# Designing a minibinder against a Shewanella DUF302 domain-containing protein

This site on the Shewanella DUF302 domain-containing protein mixes exposed hydrophobic side chains with carboxylates and arginines. A binder has to cover the greasy parts without stranding charges away from water or a partner. Ours is a helical minibinder of 85 residues. All structures and binding effects here are computed rather than measured, and may be mistaken.

Target sequence: MHKFNFGCSVELLTNNIAQVTIEPGVEVTLEMLGEFDEYMSQIFNHDYALLVNKRHSYSYSFEAQLCMASQENLRATAVVFYDDNEAHLPPEFSQRRKVDELNIRLFSGINDGNKTAVNWLEEQLSTEKQLELT

Starting binder: HLSKAERRRRKREAHEGRVPYLRKILKNLREYAKTGDKKAREEIRKLGRELVEFFYKVGMSEYVEDLKRWVKEGIKKAEEEYAKQ

This is the structural model for those sequences.
Amino acid sequence: MHKFNFGCSVELLTNNIAQVTIEPGVEVTLEMLGEFDEYMSQIFNHDYALLVNKRHSYSYSFEAQLCMASQENLRATAVVFYDDNEAHLPPEFSQRRKVDELNIRLFSGINDGNKTAVNWLEEQLSTEKQLELT
Amino acid sequence: HLSKAERRRRKREAHEGRVPYLRKILKNLREYAKTGDKKAREEIRKLGRELVEFFYKVGMSEYVEDLKRWVKEGIKKAEEEYAKQ
Repeated sequence: MHKFNFGCSVELLTNNIAQVTIEPGVEVTLEMLGEFDEYMSQIFNHDYALLVNKRHSYSYSFEAQLCMASQENLRATAVVFYDDNEAHLPPEFSQRRKVDELNIRLFSGINDGNKTAVNWLEEQLSTEKQLELT
Repeated sequence: HLSKAERRRRKREAHEGRVPYLRKILKNLREYAKTGDKKAREEIRKLGRELVEFFYKVGMSEYVEDLKRWVKEGIKKAEEEYAKQ
């Protein structure tokens, strides 16, 4: 497990999937994303995926929203939520990133969503490998 | 329909173009807040205009007003912070 001073924790679930947890009340900034993305590039020299564990309420600054999930080798992001009010991405974020066609999907942690999310992430990473070989 | 490689390239162009600009703007906002140096303010405005052009280029024109507001509010905040020193 790796912990950033700004209140983000990263745990490897597999050799190409990382789980991310952010402490309550954190506002993620572009500088913090830079630290996070640099660490991802150190531990992954290939395509990878993220499982974002949304156990706590946190936010992103305007510029962080424009830049998050921007790494070329990030193939998929699963967001596991535990509150029905968080079953959707914020409308502003979705609208602002529409042109990027981000591969993000939400899963309910209450209904065994962590297993389902990991399976989906593995499928996303496997599909990319299959297309590249053909 | 776009190939996987072409989608990645477009994502990179749309995305990594704005990250360097936003980082440079934030660096100059910190300098402006610290020093009151109007050269930093001029650079922020120049970078903001270039990023507006980039937004039009990559299909983000509907967010140009949000970006302009962010730059304007950033400058105002930097000036307020400098005035407290």

Each trial modifies the working design, meaning the best one so far.

## Trial 1: R18D and M60W

In binder helix 1, R18 packs against target L66, hydrogen-bonds to its backbone and pairs with target D100, close to R97. In helix 3, M60 touches target V99. Grafting both substitutions onto the working design loosens its predicted grip, so they are dropped. D18 only grazes target C67, and W60 only grazes D100. Aspartate probably cannot replace arginine's reach and charge, though W60 may contribute.

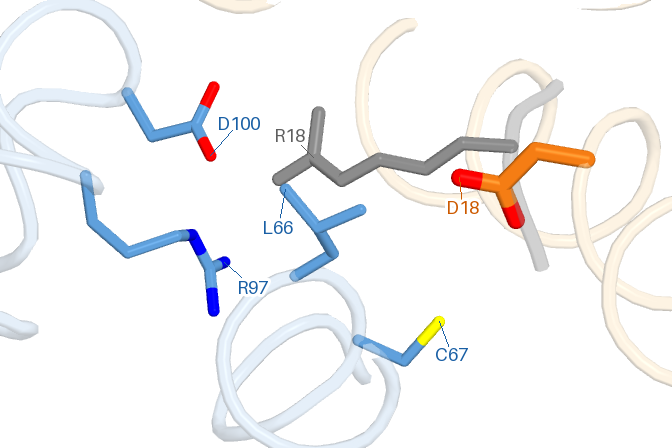
R18D near target L66, C67, R97 and D100, with the old side chain gray, the new orange and target residues blue. The close-ups each come from a single predicted structure, whose polar contacts are dashed; only those that persist from model to model count as bonds in the text.

## Trial 2: R12H and L22Y

On helix 1, R12 forms a salt bridge with target E72, while L22 rests against target E63 and L66. Compared with the working design, this binder shows a large loss of predicted affinity. No reliable pose emerges, so lost charge and added bulk are only possible explanations.

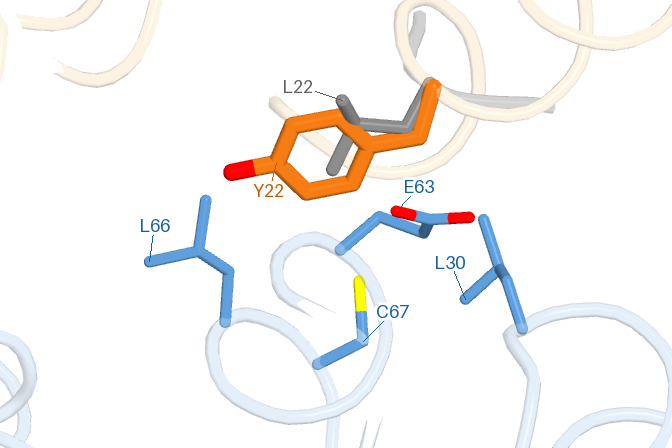
L22Y beside target L30, E63, L66 and C67.

## Trial 3: R7K and L26F

Also on helix 1, R7 grazes target E101, and L26 lies against target L30 and E63. The computed verdict is a loss. K7 still grazes E101, and F26 meets target L30 and E31. Salt bridges form to target E31 and D37, but binder K4 and R18 lose packing, suggesting that the larger ring disturbs the helix's fit.

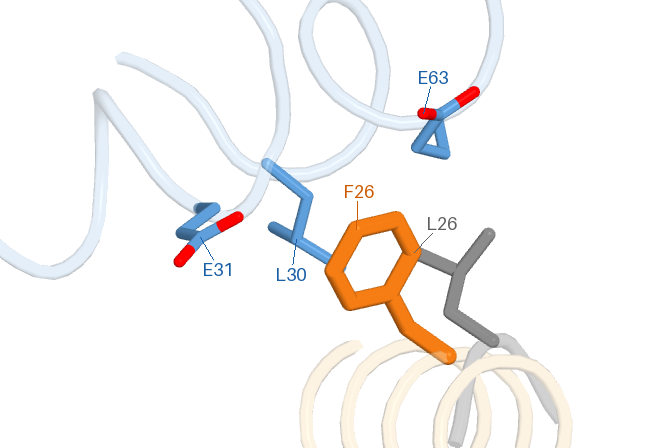
L26F with target L30, E31 and E63.

## Trial 4: R18F and L22Y

Both original residues touch target L66, and R18 also pairs with target D100. The variant is predicted to bind far less strongly than the working design. Its placement is uncertain, but phenylalanine cannot supply arginine's hydrogen bond or salt bridge, which may be part of the cost.

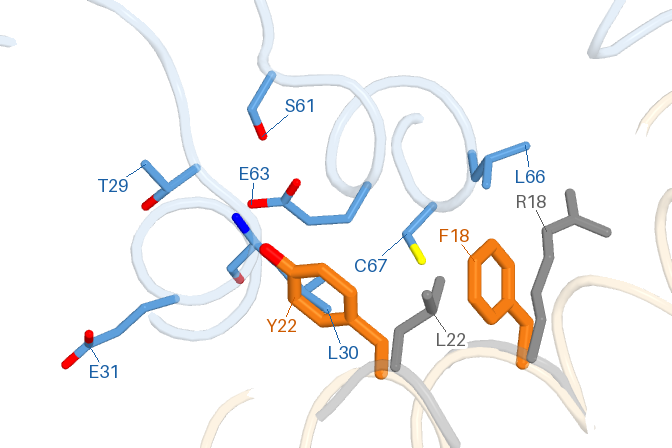
R18F and L22Y overlaid on the earlier pose, near target L30, E63, L66 and C67.

## Trial 5: A14R and L22Y

A14, on helix 1, scarcely reaches target D100, while L22 contacts target E63 and L66. Adding this pair weakens the modelled grip. R14 gains target V99 and a salt bridge to D100, but Y22 trades target E63 for C67, and binder V19 and L26 lose contacts. Tyrosine may be crowding its neighbours.

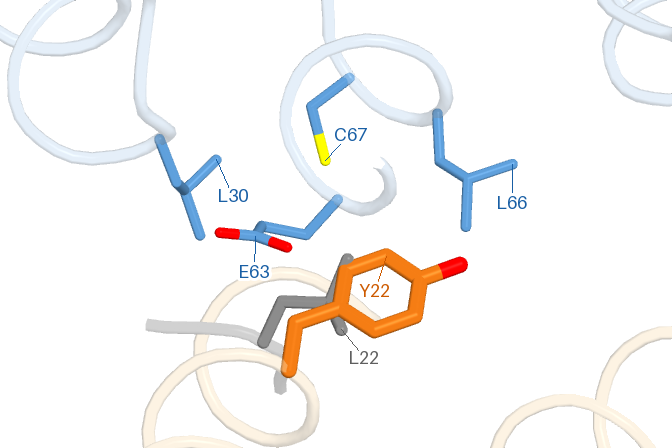
L22Y among target L30, E63, L66 and C67.

## Trial 6: L2E and R45L

Neither L2, in the binder's N-terminal loop, nor R45, in helix 2, steadily touches the target. Against the working design, the variant gains predicted affinity, and both substitutions carry forward. L45 makes no steady contact, E2 sits near the like-charged target E101, and binder R10 gains a hydrogen bond to the target D100 backbone. That bond may help, but the substituted residues' own contacts do not explain the gain.

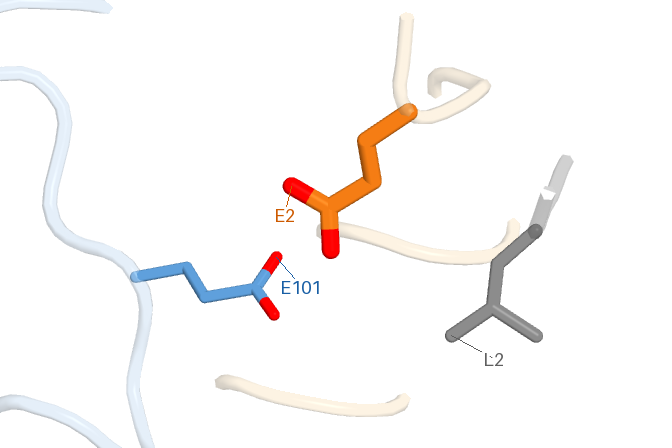
L2E near target E101, with the old binder overlaid on the new pose.

## Trial 7: K4E and D66T

K4, early in helix 1, pairs with target D47 and E132 and contacts E128. D66, in helix 3, lies against target F62. The prediction comes back as a loss. T66 keeps that packing, whereas E4 has no steady contact. Reversing a charge beside an acidic cluster is the likelier cause.

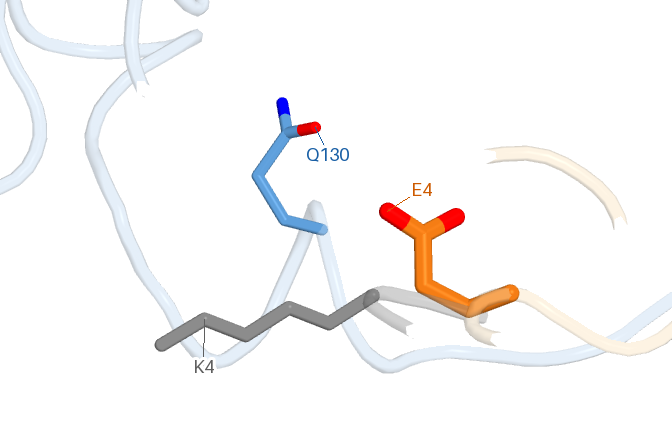
K4E near target Q130, with the old binder overlaid on the new pose.

## Trial 8: R8H and R18E

Binder R8 and R18 form salt bridges with target D47 and D100, respectively. This variant is expected to bind far more weakly than the working design. It has no dependable pose, plausibly because two cations that faced carboxylates are gone, one replaced by an anion.

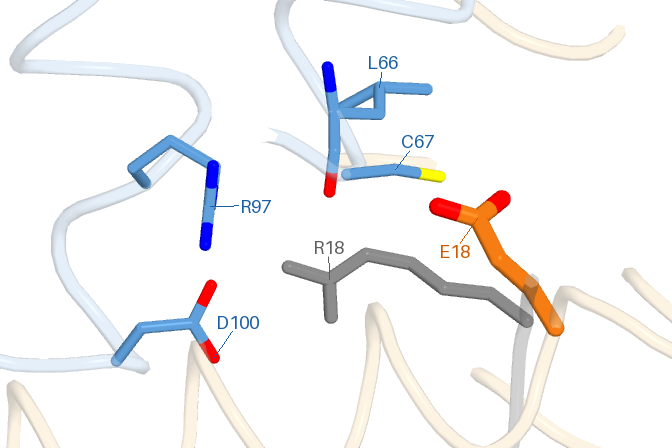
R18E overlaid on the earlier pose, beside target L66, C67, R97 and D100.

## Trial 9: K4R and R18Y

K4 engages target D47, E128 and E132, while R18 links target L66 and D100. Grafting in these substitutions greatly loosens the predicted grip. The pose shifts, with R4 pairing with target E128 but approaching the positive R75. Y18 keeps the backbone hydrogen bond but lacks the salt bridge. Either change in charge pairing could be responsible.

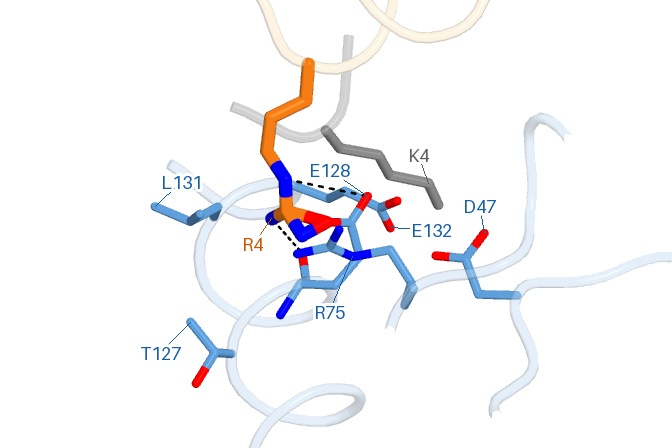
K4R among target D47, R75, E128, L131 and E132.

## Trial 10: L22I and F55V

L22 sits against target E63 and L66, and F55, in helix 2, brushes the same L66. Relative to the working design, computed affinity falls sharply. I22 contacts target L66 and C67, and V55 has no steady partner. Both new residues are beta-branched, which may suit these helices and their packing poorly.

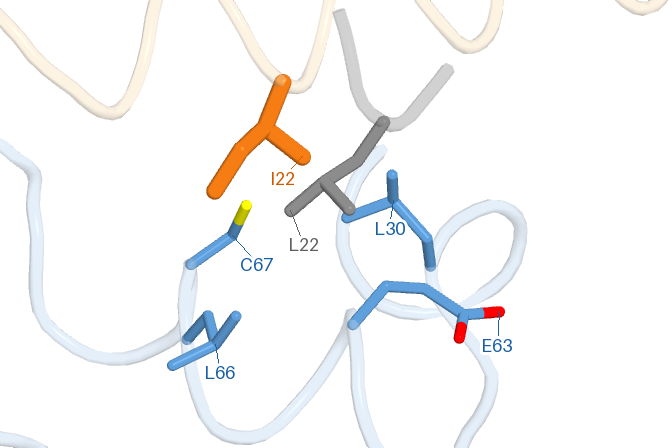
L22I beside target L30, E63, L66 and C67.

## Trial 11: E2A and R12Y

Binder E2 lies near target E101, and R12 both packs and pairs with target E72. The modelled verdict is a loss. A2 has no steady contact, Y12 keeps only the packing, and binder K4 loses target E132. The missing salt bridges probably outweigh any relief of repulsion.

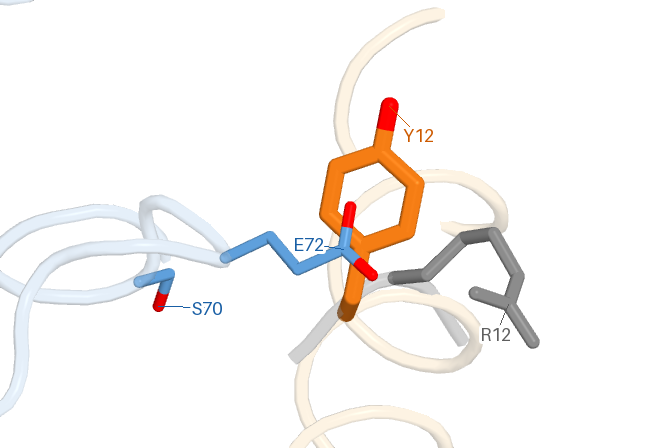
R12Y with target S70 and E72.

## Trial 12: F55W and W70F

F55 brushes target L66. W70, in helix 3, covers target F62 and E63 and hydrogen-bonds to the latter. The variant is predicted to bind less strongly than the working design. W55 now packs against L66 and F70 keeps both neighbours, but the hydrogen bond disappears, suggesting that the indole NH matters at position 70.

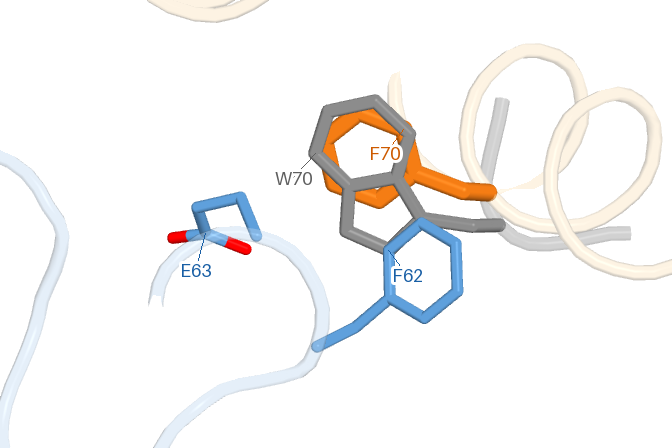
W70F against target F62 and E63.

## Trial 13: K4R and D66Y

K4 pairs with target D47 and E132, and D66 touches target F62. Introducing both substitutions greatly weakens the computed grip. R4 keeps the D47 bridge but only packs against E128 and E132, while Y66 still meets F62. Poorer charge pairing may contribute, though these modest contact changes hardly explain so large a drop.

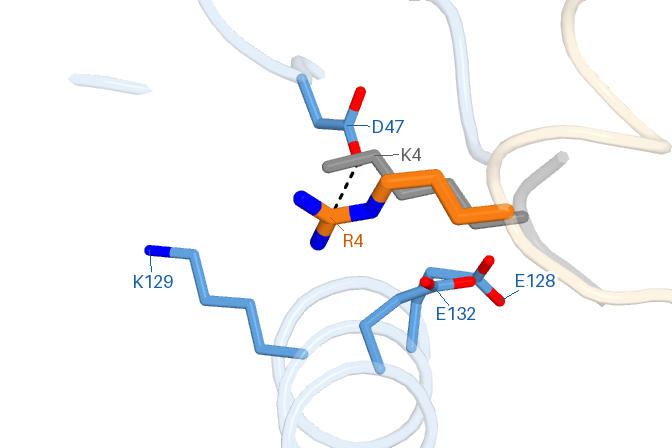
K4R with target D47, E128, K129 and E132.

## Trial 14: V58I and K72E

V58, in helix 2, just reaches target V99, and binder K72, in helix 3, has no steady contact. Compared with the working design, this binder gains predicted affinity, and both substitutions are kept. I58 packs against V99, while binder E72 still lacks a target partner. Along helix 1, K4 adds a salt bridge to target E128, and K11 replaces R10 on the target D100 backbone. The extra carbon plausibly fills a gap, although neither substitution is tested alone.

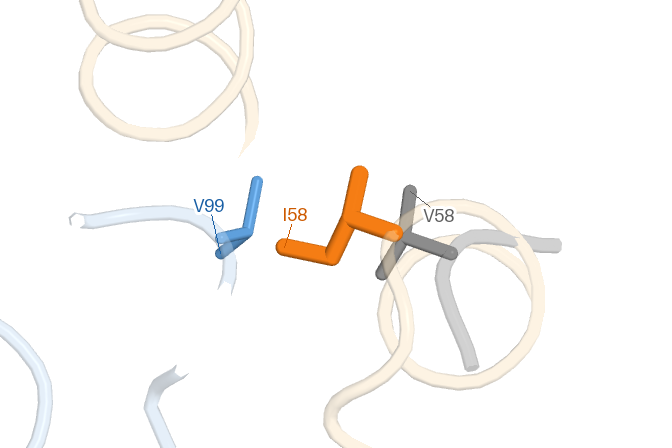
V58I beside target V99.

## Trial 15: E62R and L67M

On helix 3, binder E62 leans on target R96, and binder L67 on target F62. The computed verdict is a large loss. M67 keeps its contact, but R62 leaves R96 and only grazes target Q95. Repulsion between the arginines is a reasonable guess.

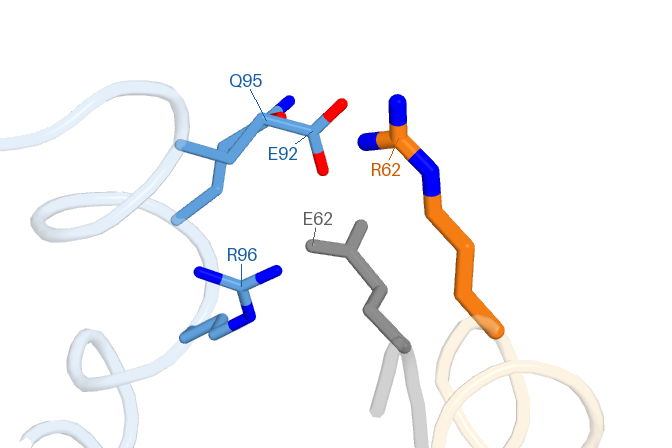
E62R near target E92, Q95 and R96.

## Trial 16: K4R and A40Y

K4 now pairs with target D47, E128 and E132, while A40, in helix 2, makes no steady contact. The variant is modelled as binding less strongly than the working design. R4 merely packs against target L131, and Y40 finds no partner. Losing lysine's salt bridges is the likely cost.

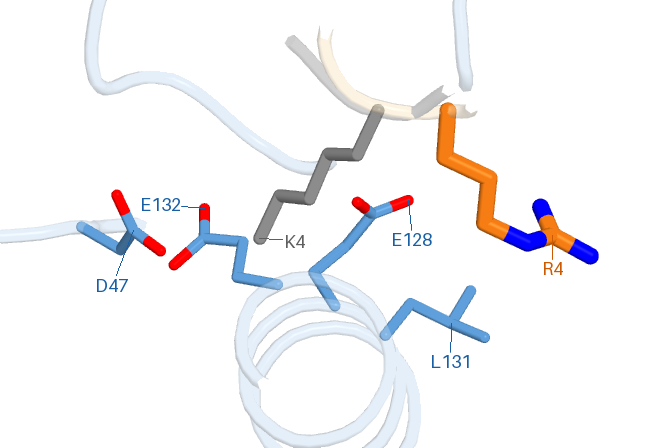
K4R among target D47, E128, L131 and E132.

## The resulting design

The best design, from trial 14, carries L2E, R45L, V58I and K72E. It is predicted to bind far better than the start, with a confidently modelled interface.

Final binder: HESKAERRRRKREAHEGRVPYLRKILKNLREYAKTGDKKAREEILKLGRELVEFFYKIGMSEYVEDLKRWVEEGIKKAEEEYAKQ

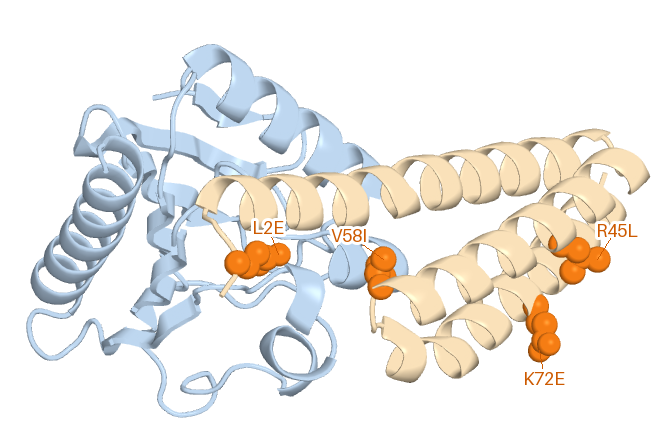
The final complex, with the target pale blue, the binder pale orange and side chains that differ from the start as orange spheres.

## What this target wants

The predictions favor a positive face on helix 1: K4, R7 and R8 toward target D47, E128 and E132, R12 toward target E72, and R18 spanning target D100 and the L66 backbone. They also favor closely fitted hydrophobic residues, with L22 on target L66, L26 on target L30, and I58 and M60 on target V99. W70 offers target F62 and E63 an aromatic surface along with a hydrogen-bond donor.

They disfavor replacing R12 or R18, putting tyrosine or isoleucine at binder position 22, or placing a cation against target R96. Even conservative changes deserve care, since every variant containing K4R loses predicted affinity. Because substitutions come in pairs throughout, each single-position preference remains an inference.